The target is a DUF493 domain-containing protein from unclassified Bacteroidota.

Target sequence: MKIQKSTNGHPKKFDYPTQGELQFPVTYELKVVFDAHSDDTEIKNRLEAIFKQLQISHAFSGIKTSSKGSYRSYSYQVSIVDKTTMENLYTELKSVPGLKTAL

Starting binder: MSAEERIAALEGQLEEIADQHYDEGVAEPLIEEARRDSRAAFAALYTLELIARYVLGEEELEKARRFFRILREILDIIYEQREREAAQ

The two are predicted to dock like this:
């Protein structure tokens, strides 16, 4: 990365892409949120079964309970090889009972 | 208005529009990264924005876009502050 000092008196905005397609393979931290009453082992088993079914490389990163205690998030580092796999992943996640959001 | 005051105001706006999980799980780590490596933070945010467009329905995407816009403003302020300090 190259940062150029160029203009007097004007702070530069960071130049990053504002359009484009997602470049595959993509590795990111997926967060999946459930009500805090949910069984952690059951949820992790269900999520990891989806990852295995779709042949998604994954690593569990942790569980966070919200500060008010209402919900928990399950984090996984995932590597998604193509667009079809990503679409299938989010379709399968939407079918999981109790899931509030995934992103 | 100082950079710190501007950031605090924007963080307040995030809290008004986002579930607490998004604040703790997405915004806080990106803001911390921006203080260490602005390019990495913007690249991570860009990746999340692209994923959201692919996977979210219209109602959820509208909410996510407002969240990402405010978060990007915070990252811009941090970047401007770092640029000013590097020029001293």
């Amino acid at each position: 990365m190259k940062i150029q000092k160029s203009t007097n008196g004007h702070p530069k905005k960071f130049d990053y892409p504002t359009q484009g397609e997602l470049q595959f393979p993509v590795t990111y931290e997926l967060k999946v949120v459930f009500d805090a009453h949910s069984d952690d082992t059951e949820i992790k088993n269900r999520l990891e079964a989806i990852f295995k079914q779709l042949q998604i490389s994954h690593a569990f990163s942790g569980i966070k309970t919200s500060s008010k205690g209402s919900y928990r998030s399950y984090s996984y580092q995932v590597s998604i090889v193509d667009k079809t796999t990503m679409e299938n992943l989010y379709t399968e996640l939407k079918s999981v009972p109790g899931l509030k959001t995934a992103l | 208005m100082s950079a710190e005051e501007r950031i605090a105001a924007l963080e307040g706006q995030l809290e008004e529009i986002a579930d607490q999980h998004y604040d703790e799980g997405v915004a806080e780590p990106l803001i911390e990264e921006a203080r260490r490596d602005s390019r990495a933070a913007f690249a991570a945010l860009y990746t999340l924005e692209l994923i959201a467009r692919y996977v979210l329905g219209e109602e959820e995407l509208e909410k996510a876009r407002r969240f990402f816009r405010i978060l990007r403003e915070i990252l811009d302020i941090i970047y401007e502050q770092r640029e000013r300090e590097a020029a001293q």

Every statement about binding rests on a computed assessment of a predicted structure, and nothing here is measured.

## Round 1: H21I and F42V

The binder edits H21I, in the loop after helix 1, and F42V, in helix 3, leave predicted affinity about level with the start. I21 keeps the histidine's contact with target Y71 and adds V33, while the smaller V42 keeps target Y16 but loses F14. Binder Q20 and E24 also reach target K68 and S67. Gains and losses may offset each other, and the start remains the running best.

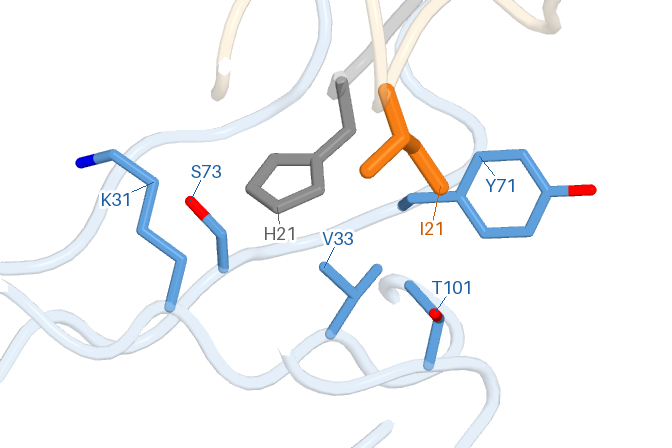
H21I near target V33, Y71 and T101, with the old side chain gray, the new one orange and target residues blue. Throughout, dashed lines are the polar contacts of just the one model drawn; some don't hold up in repeat predictions, and the text doesn't count them.

## Round 2: Y46L and I51F

Together, Y46L and I51F in helix 3 are computed to be unfavorable and are dropped. Y46 lies against target P17 and hydrogen-bonds to the Q19 backbone, while I51 sits among target L22, Y28 and M86. The variant cannot be placed reliably, so its contacts are unknown. Leucine's lack of a hydrogen-bonding group or crowding by phenylalanine could be responsible.

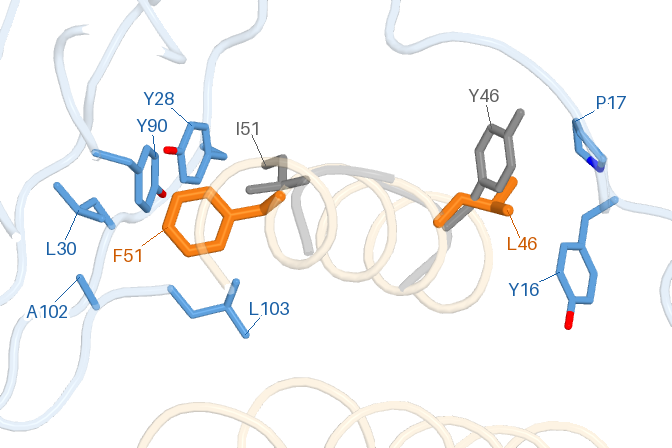
I51F and Y46L laid onto the earlier pose, near target Y16, P17, Y28 and Y90.

## Round 3: E24S

Predicted affinity hardly moves with the loop edit E24S. The glutamate only grazes target S66, whereas the shorter serine rests against it in a shifted pose. This closer approach brings no evident benefit, and E24 stays.

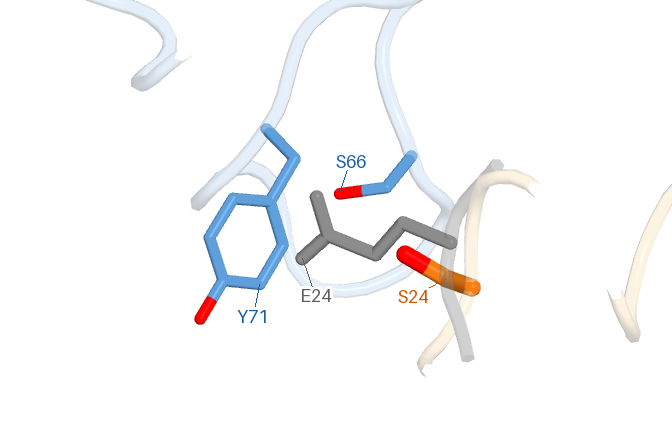
E24S near target S66 and Y71, with the old binder laid onto the new pose.

## Round 4: R39I and V55F

With R39I and V55F, both in helix 3, predicted affinity is lower. In the running best, R39 leans on target F14, and V55 on M86 and Y90. The variant has no dependable placement. A phenyl ring may be too large for the valine's site, but its effect cannot be separated from that of R39I, and neither edit is kept.

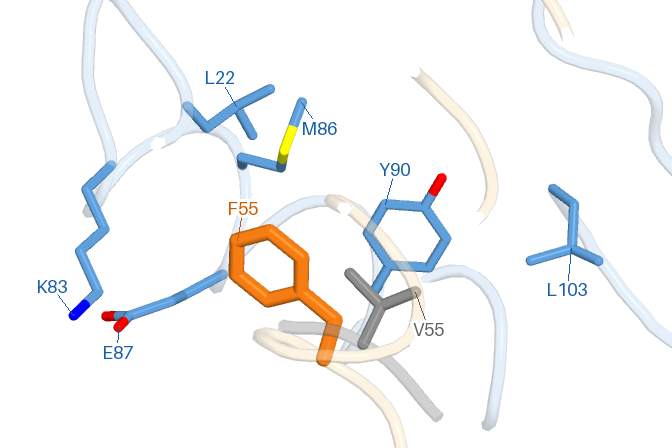
V55F among target L22, M86, Y90 and L103.

## Round 5: R39E and Y46R

The helix 3 pair R39E and Y46R is computed to be roughly neutral and is set aside. E39 still meets target F14, suggesting that this contact depends little on charge. R46 preserves the tyrosine's contact with target P17 and its hydrogen bond to the Q19 backbone, and adds Y16. Like tyrosine, arginine offers a long body with a hydrogen-bond donor at its tip.

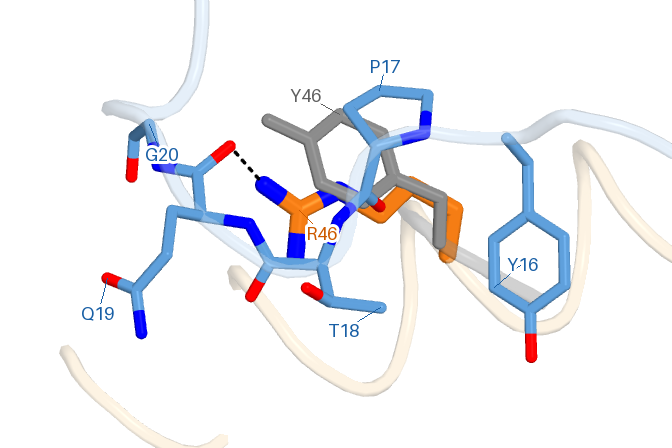
Y46R beside target Y16, P17 and Q19.

## Round 6: F42W

F42W, in helix 3, makes little difference to predicted affinity. Both aromatic side chains lie against target F14 and Y16. The larger ring system finds no new partner, and the running best keeps phenylalanine.

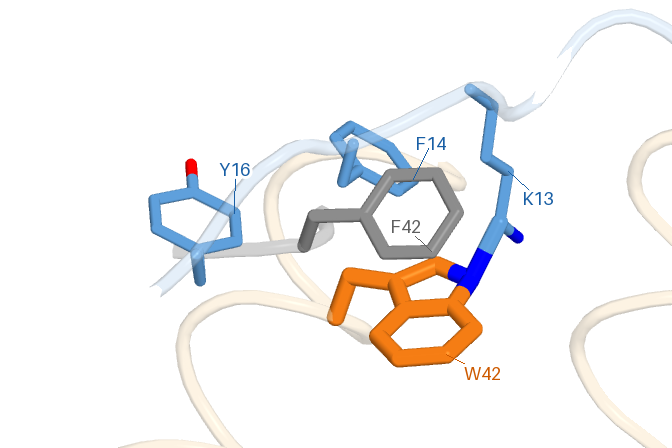
F42W beside target K13, F14 and Y16.

## Round 7: L48K

L48K, in helix 3, is computed to be favorable and gives a new running best. The leucine has no consistent partner, but the lysine hydrogen-bonds to the backbone of target E29 and L103. Its long chain and terminal amine suit carbonyl oxygens, which probably explains the gain. Elsewhere, binder P29 meets target K31, while V55 loses target M86.

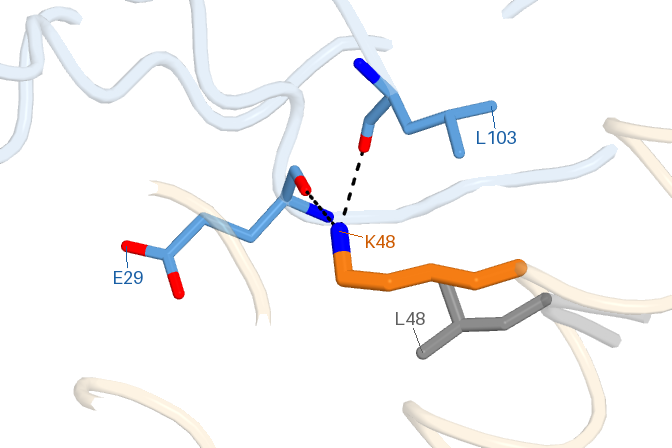
L48K with target E29 and L103.

## Round 8: V26G

Adding the loop edit V26G to the K48 design gives higher predicted affinity, and it is carried forward. The position itself contributes little contact, as valine skims target T101 and glycine skims K31. The pose shifts, however. Binder E15 hydrogen-bonds to target S67, E28 forms a salt bridge with target K64, and I51 settles against target L22, while binder Q20 and H21 leave target Y71. Glycine's backbone freedom may permit this rearrangement.

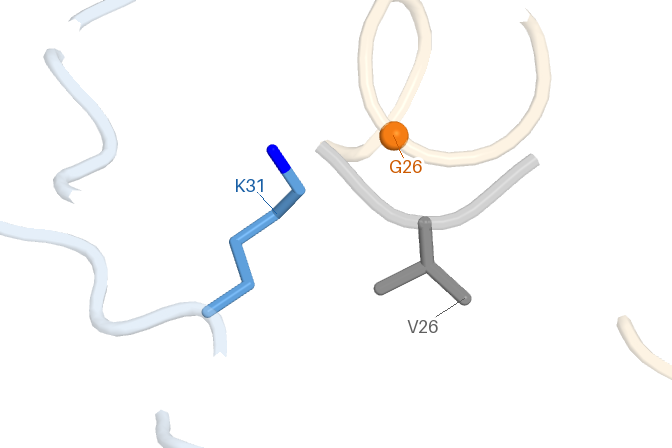
V26G near target K31, with the old binder laid onto the new pose.

## Round 9: H21G and D76Q

Combining H21G in the loop with D76Q in helix 4 leaves predicted affinity much as it was, so neither is adopted. Position 21 makes only glancing contact with either residue. Q76 gives up the aspartate's salt bridges to target K5 and K13, but stays against K13 and hydrogen-bonds to the F14 backbone, perhaps an even exchange.

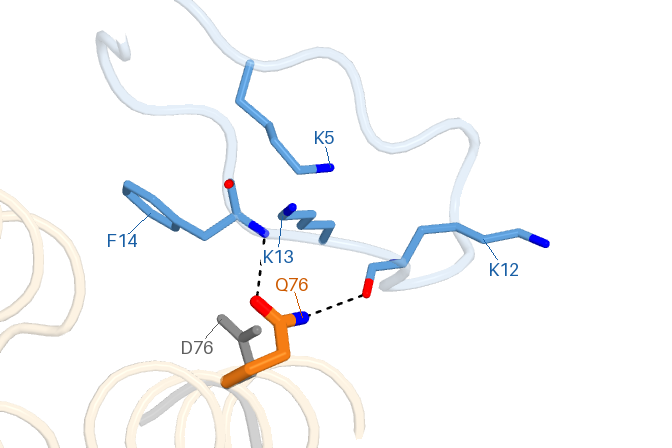
D76Q near target K5, K13 and F14.

## Round 10: H21G

On its own, H21G is computed to be about neutral, and the running best stands. Histidine brushes target T101, while glycine lies loosely by V33, Y71, K100 and T101. The salt bridge to target K64 passes from binder E28 to E15. In this setting the histidine side chain appears dispensable.

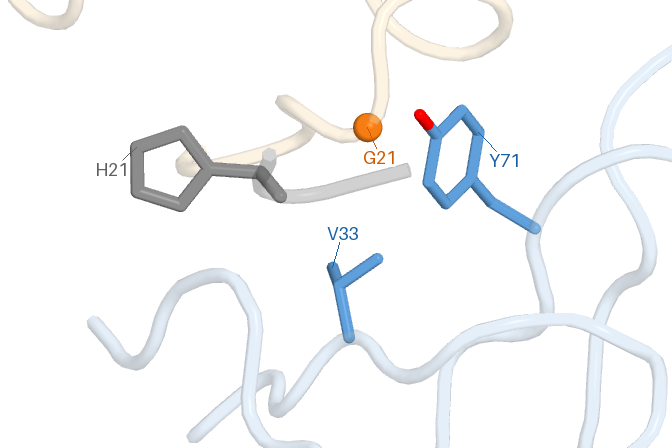
H21G near target V33 and Y71, with the old binder laid onto the new pose.

## Round 11: F42S and A52Q

F42S and A52Q, both in helix 3, give far lower predicted affinity and are discarded. S42 still touches target F14, but Q52 nearly loses the alanine's contact with target L103. The pose shifts, breaking the links from binder E15, E28 and Y46 to target S67, K64 and T18, respectively. Glutamine may not fit where alanine does, although losing the ring at 42 could also matter.

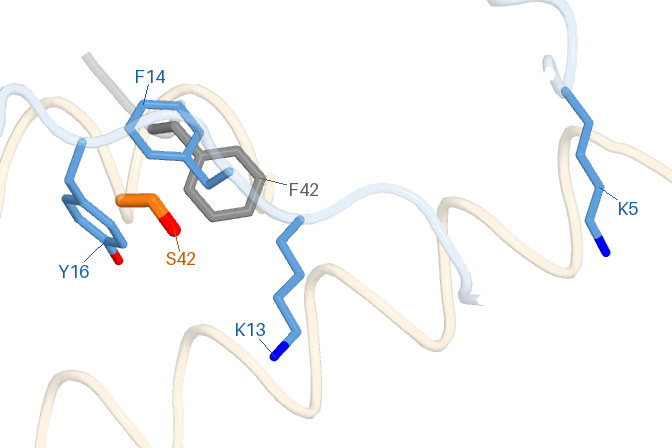
F42S near target K13, F14 and Y16.

## Round 12: H21G and E24F

The loop edits H21G and E24F are together computed to be strongly favorable, and both enter the running best. E24 has no stable partner, whereas F24 lies against target L103, a good hydrophobic match. G21 remains in light contact. The backbone of binder G26 now hydrogen-bonds to target E29, and binder E15 engages target K64 and the S67 backbone. Since H21G alone is neutral in the same design, E24F makes the difference, though it may need the glycine nearby.

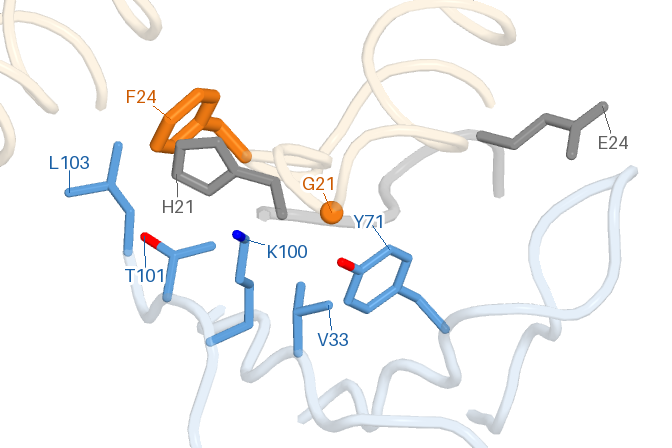
E24F and H21G near target V33, Y71, T101 and L103, with the old binder laid onto the new pose.

## Round 13: D76F

Predicted affinity is essentially unchanged by D76F in helix 4, which is not retained. The aspartate rests against target K13, while phenylalanine finds no lasting contact, and binder D19 loses its hydrogen bond to target S66. Neither interaction seems essential.

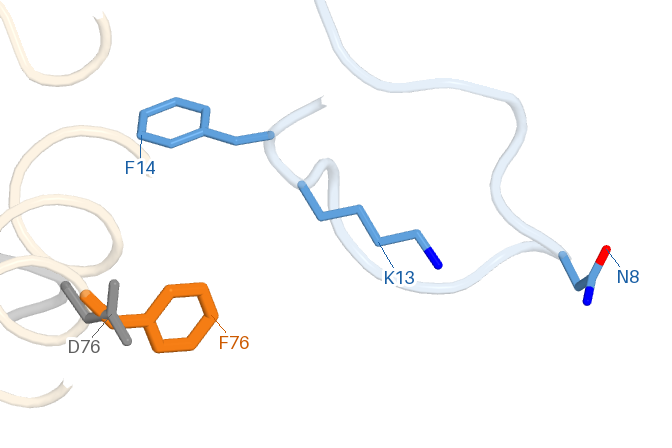
D76F near target N8, K13 and F14.

## Round 14: G21M

The loop edit G21M is computed to be strongly unfavorable, so glycine stays. G21 lies just within reach of target V33, Y71, K100 and T101, yet methionine holds none of them. Binder E15 loses target K64 and the S67 backbone, and G26 loses target E29, undoing links gained in round 12. Earlier designs tolerate histidine or isoleucine here, so the preference for glycine may belong to the loop arrangement that accompanies F24.

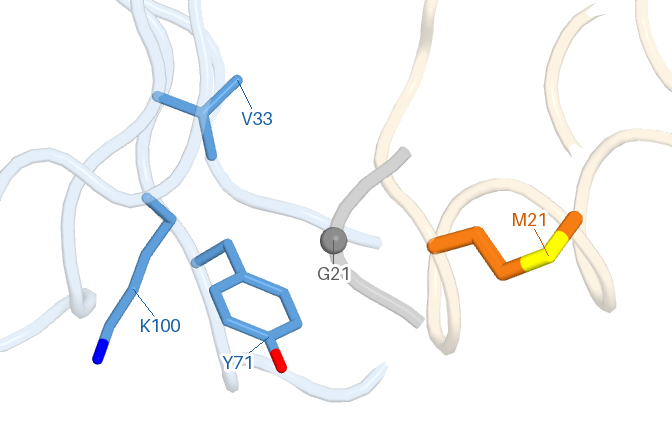
G21M near target V33, Y71 and K100.

## Round 15: E15K and E80R

The charge reversals E15K in helix 1 and E80R in helix 4 leave predicted affinity about the same and are not kept. K15 forfeits the salt bridge to target K64 and the hydrogen bonds to S67. R80 puts a positive charge near target K13, which the glutamate only grazes. Both changes look costly, so the contacts do not explain the result.

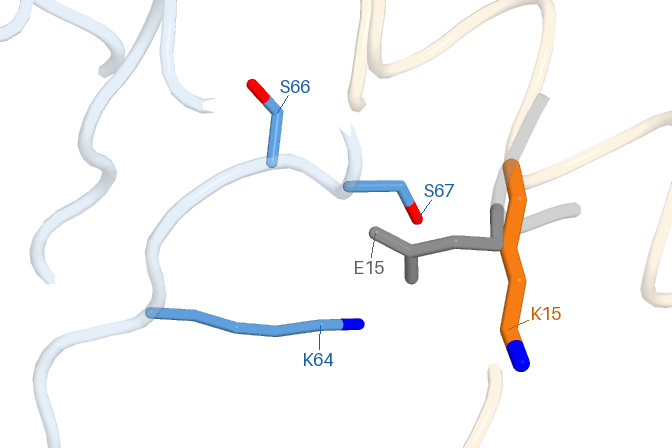
E15K beside target K64, S66 and S67.

## Round 16: L50G

L50G, in helix 3, is computed to be close to neutral. Leucine covers target G20 and L22, whereas glycine makes no regular contact, and binder Y46 loses its hydrogen bond to the target P17 backbone. Leucine is retained, but its contribution seems minor, perhaps because neighboring binder residues also cover L22.

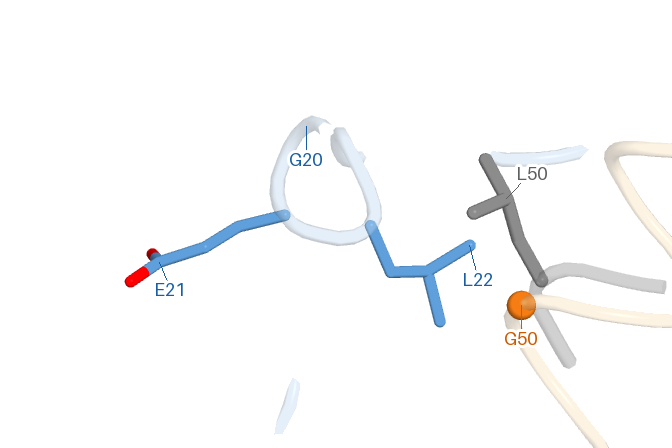
L50G beside target G20, E21 and L22.

## Round 17: E28Q and D76K

With E28Q in helix 2 and D76K in helix 4, predicted affinity stays near that of the running best, which stands. The faint contact of E28 with target K64 and the packing of D76 against target K13 both disappear. Binder D23 forms a salt bridge with K64, and Y46 trades its hydrogen bond for packing against target P17 and T18, which may compensate.

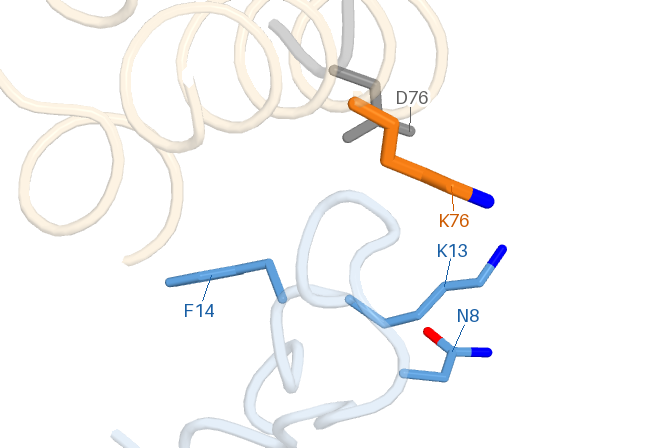
D76K near target N8, K13 and F14.

## What the target favors

The best design overall carries L48K, V26G, H21G and E24F, and its predicted affinity is far higher than that of the start.

Final binder: MSAEERIAALEGQLEEIADQGYDFGGAEPLIEEARRDSRAAFAALYTKELIARYVLGEEELEKARRFFRILREILDIIYEQREREAAQ

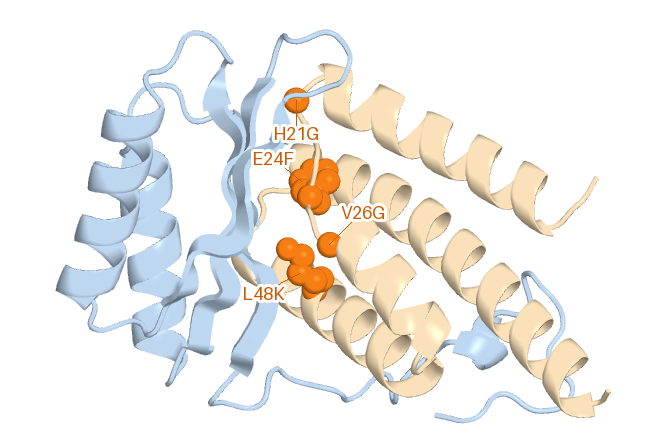
The final complex, with the target pale blue, the binder pale orange and the side chains that differ from the start as orange spheres.

In this confidently modelled interface, binder helix 3 supplies the hydrophobic center. I51, Y54 and V55 cover a patch formed by target L22, Y28, M86 and Y90, while binder F24, A52, L56 and F68 gather around target L103. The predictions favor an aromatic ring at binder position 24 and a long hydrogen-bond donor, lysine, at 48 to reach the backbone of target E29 and L103. They also favor glycine at 26 and, with F24 present, at 21, where methionine is strongly disfavored.

The edges are more forgiving. Binder E15 and D19 hydrogen-bond to the target loop around S67, yet variants with altered charge at binder positions 15, 28, 39, 76 and 80 hold their predicted affinity. Position 42 accepts other hydrophobic residues, 46 accepts arginine, and 50 can do without a side chain.

The predictions argue for caution with larger residues at 51, 52 and 55. Every variant that enlarges one of them has lower predicted affinity, though each also carries another edit. Compact aliphatic side chains remain the best-supported choice there.